The target was the cyanophage baseplate Pam3 plug gp18 domain-containing protein from Bacillota.

Target sequence, possibly a single domain of the protein: MRDRIIVKKELIPYGFNIALGKDKFNMRFAYNKRADLFTVSLYRDGKLLCHAEPIVYGVPLFRDIYESGVFPMPDIVPLDESGQEQAVTWENFGETVFLTIDNGK

Starting minibinder sequence: GETVTVRAGGLTATVTITRDEDADEYELTIEPITPPPSAEDASQLLLSGDLERLQDRLLAIKRALAAGEDPESLYEDDD

Predicted starting complex, target first:
Amino acid sequence: MRDRIIVKKELIPYGFNIALGKDKFNMRFAYNKRADLFTVSLYRDGKLLCHAEPIVYGVPLFRDIYESGVFPMPDIVPLDESGQEQAVTWENFGETVFLTIDNGK
Amino acid sequence: GETVTVRAGGLTATVTITRDEDADEYELTIEPITPPPSAEDASQLLLSGDLERLQDRLLAIKRALAAGEDPESLYEDDD
Repeated sequence: MRDRIIVKKELIPYGFNIALGKDKFNMRFAYNKRADLFTVSLYRDGKLLCHAEPIVYGVPLFRDIYESGVFPMPDIVPLDESGQEQAVTWENFGETVFLTIDNGK
Repeated sequence: GETVTVRAGGLTATVTITRDEDADEYELTIEPITPPPSAEDASQLLLSGDLERLQDRLLAIKRALAAGEDPESLYEDDD
């Protein structure tokens, strides 16, 4: 069974607390209309770890700044599991493209 | 703006409702949705769908406001 993070695009900007692995984080989502680009900011214990990480199809979040023991252990990858989509857009985010949690498959 | 408490499943959110007079629409300022205190409970909450139910209720409230309808019946599950 694959887990996913549900984001309702019409609520953006907003955020929530979430458990990823054994740790608790806060994720806050934004949308840049000019770029048709969603971003997520990540917090842990009130401390900002990453500001406005681009949500890009097939690219694991926080990959370039990852630090073991600091960032969420599971890979979080924006994907359409049906394979029909090729990009994250306003139209498909939260509808067919989801933030999937890859726990080591 | 007015602040209300919205409940769905085991989750509670605090929402500030503000009328944007320039855009002639309502905006919701949503405090972070607070899961249970333990990471194990929060992980189970993500899998249980309670977070999604609360998010759906918040969206319904926003849509009702945009349609000129009274959202009060949407603030809690049992009314």

All structures and outcomes described here were computed predictions, and none was measured.

Trial 1 combined Pro35Ser, Pro36Asp and Gln55Arg in the starting binder, and predicted affinity fell sharply. The two loop prolines had met the target's Asn17 and Lys24, respectively. Gln55, in the binder's second helix, had rested against the target's Lys8, Leu11 and Tyr14 while hydrogen bonding to Tyr14 and the Ile6 backbone. An arginine beside that lysine may have been repelled, but the variant could not be placed reliably, and no single mutation could be blamed.

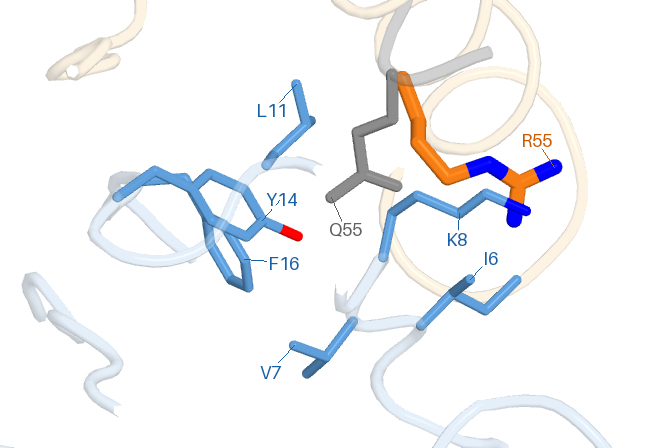
Gln55Arg near target Ile6, Lys8, Leu11 and Tyr14, with the old side chain in gray, the new one in orange and target residues in blue. In every panel, a dashed line is a polar contact in that particular model; the description keeps to bonds found in a majority of the models.

Trial 2 introduced Leu47Phe, Glu52Arg and Leu59Ile, which together were predicted to be deleterious. In the starting binder, Leu47 had only grazed target Asp3, Leu59 had leaned on target Glu10, and Glu52 had touched target Ile6 and formed a salt bridge with Lys8. Reversing the charge opposite that lysine was a plausible cost, although the modelled complex was too uncertain to show it.

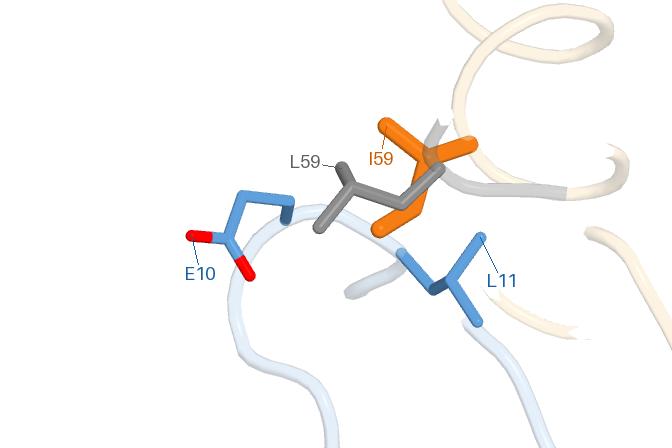
Leu59Ile beside target Glu10 and Leu11.

In trial 3, Leu59Asn alone gave a design predicted to bind much more weakly. The leucine had reached from the second helix to target Glu10, whereas the variant had no dependable binding position. Asparagine is similar in shape but polar, which suggested that this site needed a nonpolar surface.

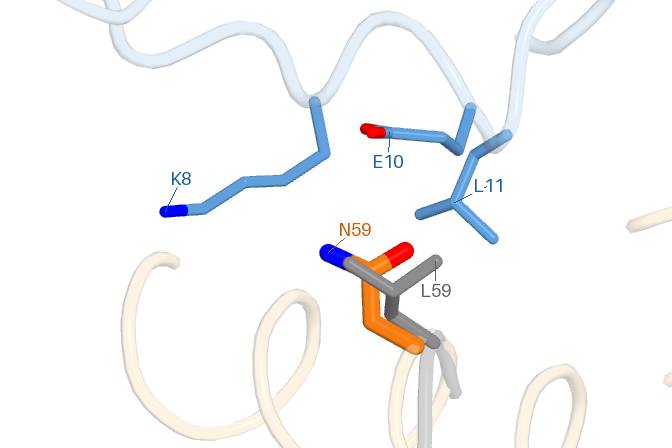
Leu59Asn near target Lys8, Glu10 and Leu11, with the variant superimposed on the earlier pose.

Trial 4 paired Pro32Thr with Pro36Ala, and predicted affinity rose greatly. Binder position 32, in the third strand, stayed at the fringe of the interface, while position 36 exchanged a backbone hydrogen bond to target Lys24 for packing against it. The binder shifted, its Ile33 backbone bonded to target Asn17, and its Glu27 formed a salt bridge with target Arg28. Binder Pro37 switched its backbone hydrogen bond from target Lys24 to the Ala19 backbone, and binder Ile30 left target Leu11.

Proline restricts the backbone and lacks an amide hydrogen, so removing one or both may have let this segment settle along the target's strand. This became the best design so far, and both mutations were carried forward.

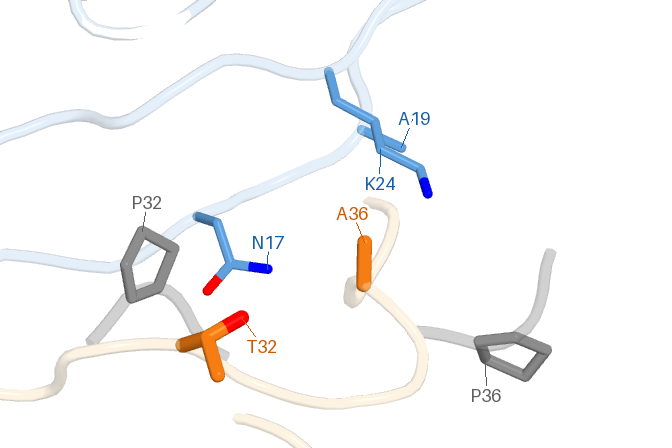
Pro36Ala and Pro32Thr near target Asn17, Ala19 and Lys24, with the old binder overlaid on the new pose.

Trial 5 made Gln55Tyr, which was predicted to be deleterious. Tyrosine still lay against target Lys8 and Leu11 but lacked glutamine's hydrogen bonds to the target's Ile6 backbone and Tyr14. The binder moved, gaining backbone bonds to target Gly15 while losing the one to Asn17. The bulky ring apparently could not reproduce the bonding geometry of the amide.

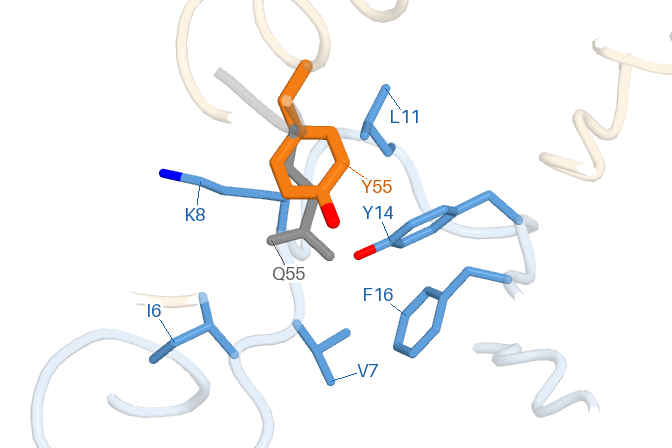
Gln55Tyr among target Ile6, Lys8, Leu11 and Tyr14.

Trial 6 brought together Glu40Ala, Asp41Thr and Ser48Asn, a set predicted to be neutral. Binder Glu40 had touched the target's Leu20, Gly21, Pro74 and Asn103 and hydrogen bonded to the Gly21 backbone. The backbone of binder Asp41 had bonded to target Asp3, and binder Ser48 had brushed target Arg4. None of the replacements held a lasting contact, so those loop interactions seemed dispensable. The mutations were not kept.

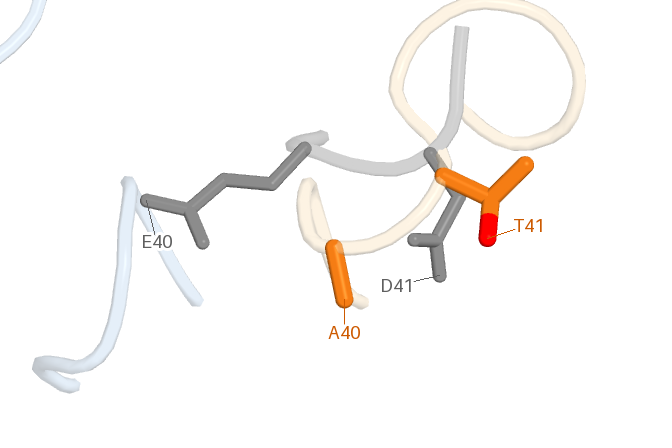
Glu40Ala and Asp41Thr, with the old binder superimposed on the new pose.

With Ile30Val, Glu40Ala and Lys62Ala in trial 7, predicted affinity fell steeply. The shorter valine lost isoleucine's packing against target Tyr14, binder Ala40 only skimmed target Gly21 and Asn103, and binder position 62 lost its hydrogen bond to the backbone of target Glu10. Because Glu40Ala had been tolerated in the preceding combination, the other two mutations were the likelier causes.

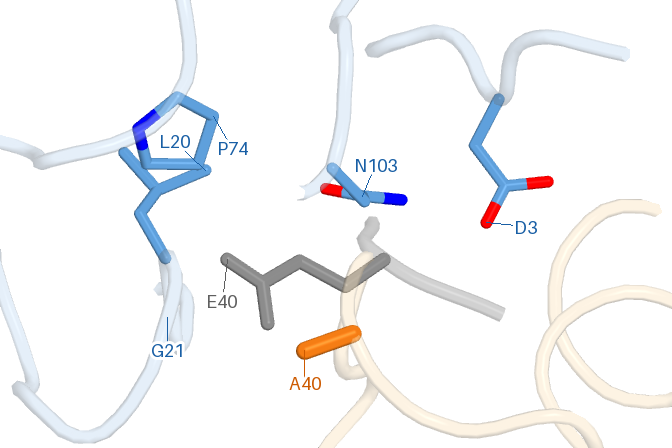
Glu40Ala with target Asp3, Leu20, Gly21, Pro74 and Asn103.

Trial 8 tested Gln55Thr, and the variant was predicted to bind far more weakly. Threonine still touched target Lys8 and Leu11, but the hydrogen bonds to target Ile6 and Tyr14 disappeared, and the binder adopted a different placement. Both a larger and a smaller hydroxyl-bearing residue had now lost these bonds, suggesting that glutamine's reach and its ability to donate and accept hydrogen bonds mattered.

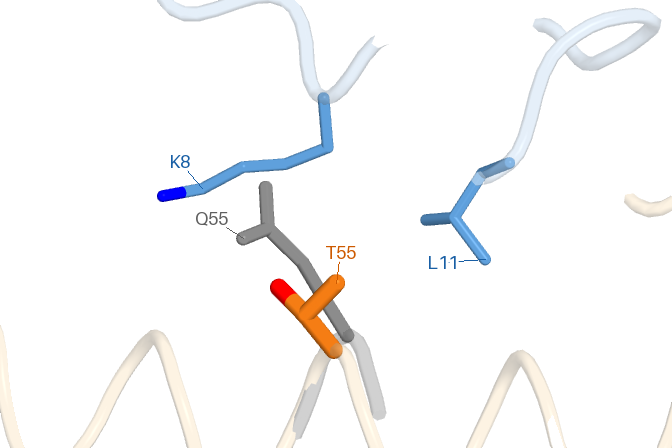
Gln55Thr beside target Lys8 and Leu11, with the old binder overlaid on the new pose.

Trial 9 combined the reversion Thr32Pro with Ala36Leu and was predicted to be deleterious. Proline grazed target Asn17 much as threonine had, but leucine did not retain alanine's contact with target Lys24. The binder shifted, losing its backbone bond to target Asn17 and its salt bridge to Arg28, although its Leu46 reached target Ile18. Either the restored proline or the bulkier loop residue could have disturbed the fit.

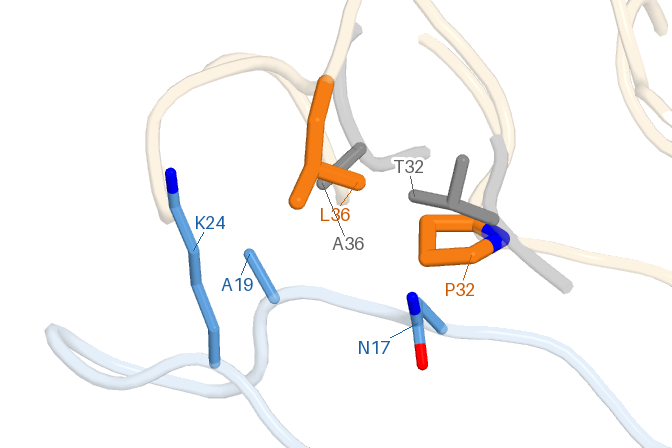
Thr32Pro and Ala36Leu near target Asn17, Ala19 and Lys24.

In trial 10, Thr34Asp, Glu40Ala and Asp41Thr gave a design predicted to bind more tightly. Binder Ala40 gave up the glutamate's contacts around target Gly21 and formed a backbone-to-backbone hydrogen bond with target Arg4. Binder Thr41 packed against target Asp3, replacing a backbone bond. Position 34, in the binder's third strand, had no persistent target contact before or after.

The neutral set in trial 6 had differed only in carrying Ser48Asn instead of Thr34Asp. Thus Asp34 may have helped the binder indirectly, or Asn48 may have hindered it, and the contacts did not settle which. All three mutations of trial 10 entered the best design so far.

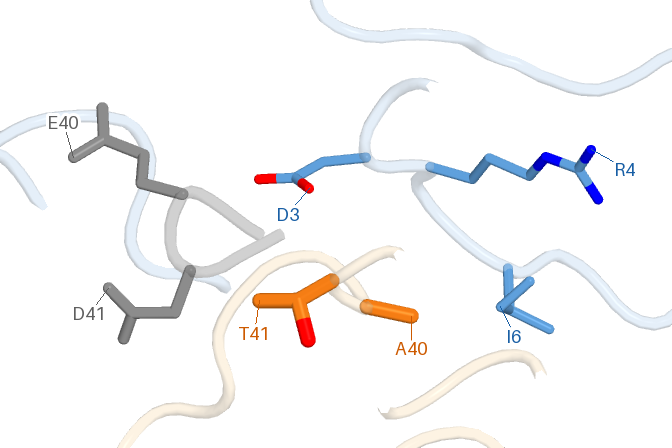
Glu40Ala and Asp41Thr near target Asp3, Arg4 and Ile6, with the old binder superimposed on the new pose.

Trial 11 introduced Leu45Glu and Leu59Glu, and predicted affinity fell. Leu45, in the binder's first helix, had rested on target Met1, and binder Leu59 had covered target Glu10 and Leu11. Neither glutamate stayed in contact. Burying a charge in place of a hydrocarbon is generally costly, and target Glu10 may also have repelled the new acid at position 59.

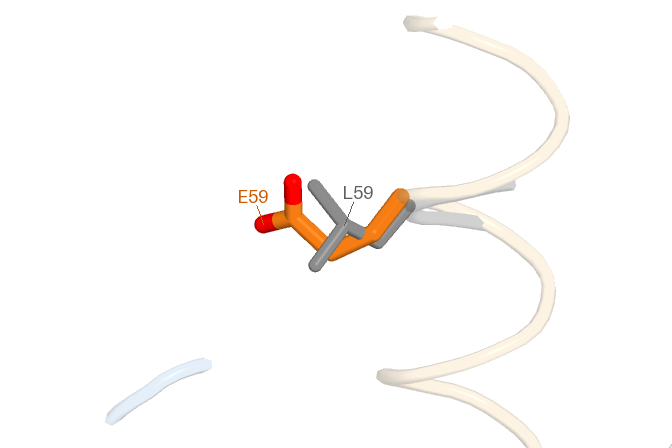
Leu59Glu, with the old binder overlaid on the new pose.

Ala36Asn and Ala40Trp, made together in trial 12, were predicted to be strongly deleterious. The packing against target Lys24 and the backbone bond to target Arg4 both vanished. As the binder shifted, its Ile33 met target Phe16 but lost its bond to Asn17, and its Pro37 no longer lay against target Asn17 and Ile18. Small residues may have allowed a closer approach of the loop, though the two effects were not separated.

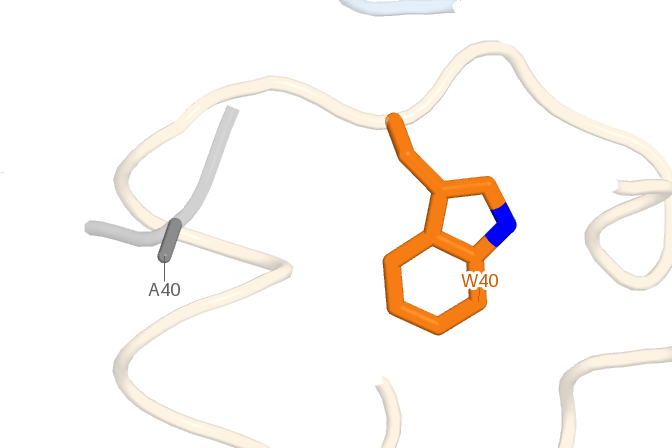
Ala40Trp, with the old binder superimposed on the new pose.

Trial 13 combined Leu45Glu, Leu59Glu and Lys62Ala, and predicted affinity fell sharply. All three positions lost their target contacts, and the binder sat differently. Trial 11 had carried the same glutamates with a smaller penalty, so the extra loss pointed to Lys62Ala, probably through removal of the hydrogen bond to the backbone of target Glu10.

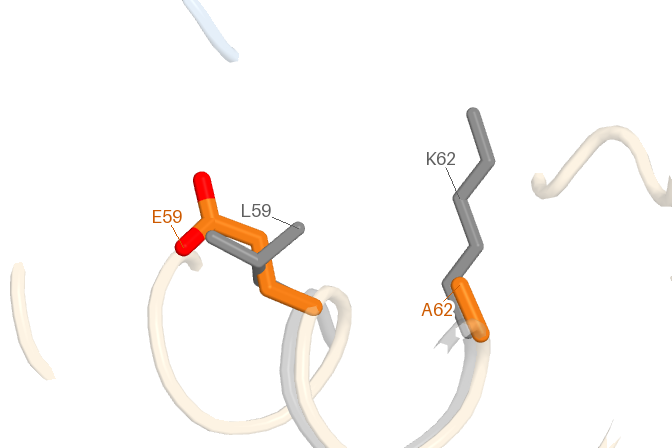
Leu59Glu and Lys62Ala, with the old binder overlaid on the new pose.

Trial 14 paired Thr41Ile with Leu59Glu, and the variant was predicted to bind much more weakly. The threonine had touched target Asp3, and the leucine target Glu10 and Leu11, but no reliable arrangement emerged for their replacements. The result was consistent with a need for leucine at binder position 59, while isoleucine's share of the loss remained unknown.

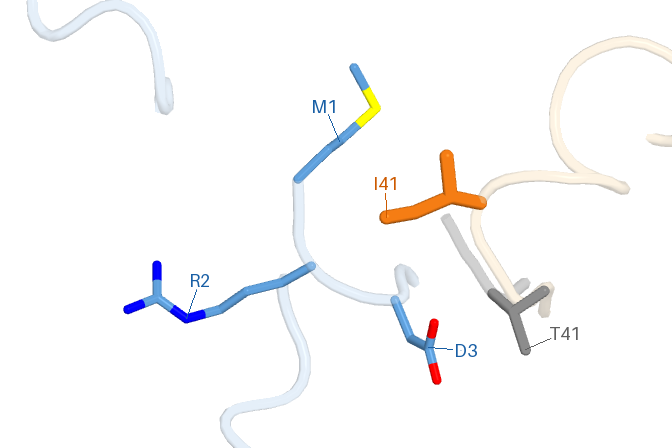
Thr41Ile near target Met1, Arg2 and Asp3.

Trial 15 made Leu51Gly, Glu52Leu and Leu59Val in the second helix, a combination predicted to be deleterious. Glycine removed the packing against target Phe16, and leucine lost glutamate's contact with target Ile6 and salt bridge to Lys8. Valine still met target Glu10 and Leu11 and also touched Lys8. The binder shifted, gaining contacts at target Pro13 and Gly15 while losing others at Asn17 and Lys24. Lost packing, lost charge pairing and glycine's tendency to loosen helices could each have contributed.

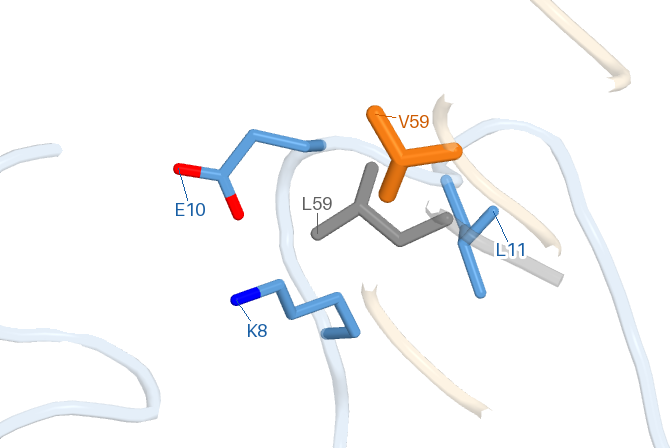
Leu59Val beside target Lys8, Glu10 and Leu11.

Trial 16 tested Glu27Val, which was predicted to be beneficial. The glutamate, in the binder's third strand, had formed a salt bridge with target Arg28, whereas valine only brushed target Pro13, so the contacts did not explain the gain. Exposed salt bridges often contribute little, and valine's preference for strands may have steadied the binder. The mutation was retained in the best design so far.

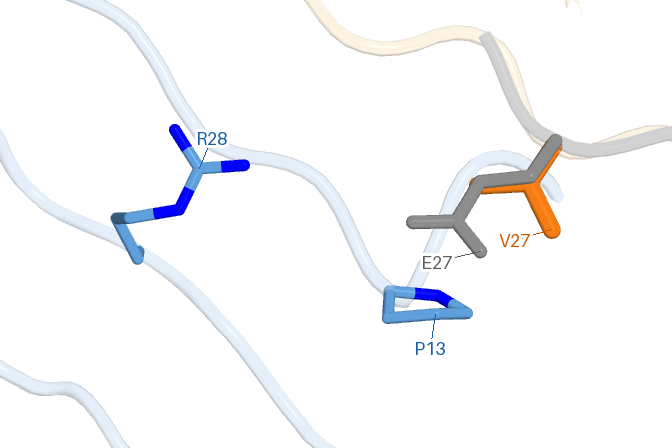
Glu27Val with target Pro13 and Arg28.

With Thr41Ser in trial 17, predicted affinity fell. Packing against target Asp3 gave way to a backbone hydrogen bond to the same residue. Nearby, binder Ala40 lost its bond to target Arg4, and binder Leu45 lifted off target Met1 and Arg4. Threonine's extra methyl group may have helped hold this stretch against the start of the target chain.

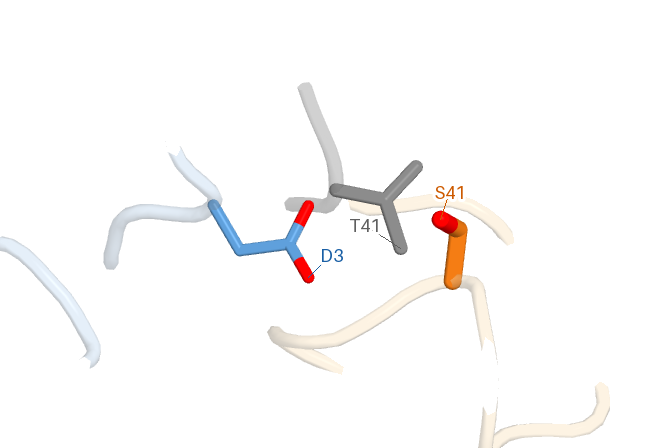
Thr41Ser beside target Asp3, with the old binder superimposed on the new pose.

Trial 18 made Ile33Leu, and the design was predicted to bind far more weakly. The backbone hydrogen bond to target Asn17 disappeared, as did the packing of binder Ile30 against target Tyr14 and of binder Pro37 against target Asn17 and Ile18. Isoleucine branches closer to the backbone than its isomer leucine and favors extended conformations, so it may have kept the strand aligned with the target.

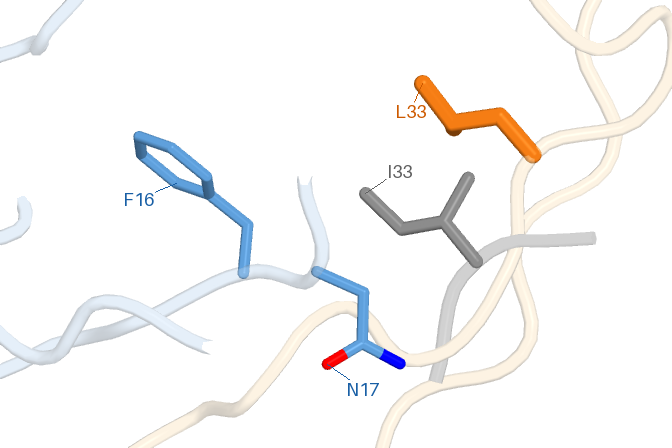
Ile33Leu near target Phe16 and Asn17.

Trial 19 introduced Ile30Asn, which was predicted to be strongly deleterious. Asparagine hydrogen bonded to the backbone of target Gly15 but gave up isoleucine's packing against target Tyr14. Binder Leu45 also lost target Met1 and Arg4, while binder Ala40 and Gln55 gained packing against target Ile6 and Tyr14, respectively. The new interactions apparently could not replace a nonpolar side chain against the aromatic residue.

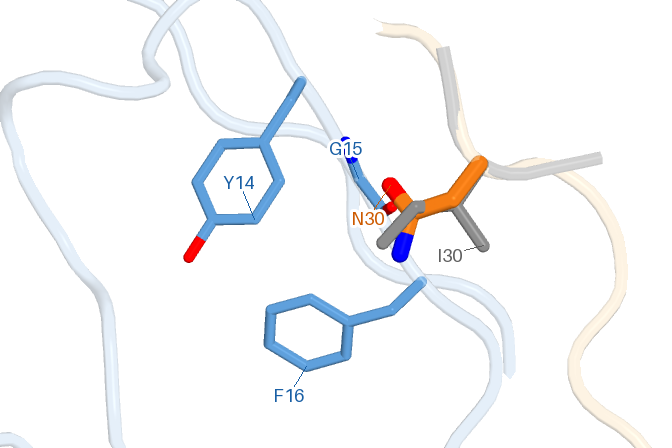
Ile30Asn beside target Tyr14, Gly15 and Phe16.

The best design overall came from trial 16. It carried Glu27Val, Pro32Thr, Thr34Asp, Pro36Ala, Glu40Ala and Asp41Thr, had a confidently modelled interface, and was predicted to bind far more tightly than the starting design.

Final sequence: GETVTVRAGGLTATVTITRDEDADEYVLTIETIDPAPSAATASQLLLSGDLERLQDRLLAIKRALAAGEDPESLYEDDD

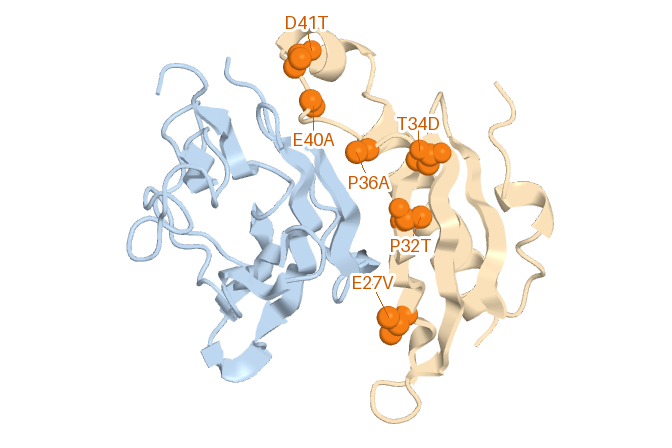
The whole final complex, with the target in pale blue, the binder in pale orange and the side chains that differ from the start as orange spheres.

Against this target, the predictions favored a second helix that mixed precise hydrogen bonds with nonpolar packing. It called for glutamine at position 55 to bond to target Ile6 and Tyr14, leucine at 59 against target Glu10 and Leu11, and lysine at 62 to reach the Glu10 backbone. Binder Leu51 against target Phe16 and binder Glu52 opposite target Lys8 were supported only by combined mutations. The binder's Asp56 and Leu58 contacted target Lys8 and Leu11, respectively, but were never varied.

Along the binder's third strand, the predictions favored side chains branched near the backbone: valine at 27, isoleucine at 30 against target Tyr14, and isoleucine at 33, whose backbone bonded to target Asn17. Beyond the strand, the preferred design had small alanines at 36 and 40, neither tested alone, with Pro37 bonding to the backbone of target Ala19. Threonine at binder position 41 and leucine at 45 lay against the target's first residues.

The predictions argued against polar replacements at binder positions 30 and 59, against giving up the amide at 55, and even against the conservative mutations Ile33Leu and Thr41Ser. With less certainty, because the mutations came in groups, they also disfavored positive charge facing target Lys8, prolines at binder positions 32 and 36, and bulky side chains at 36 and 40.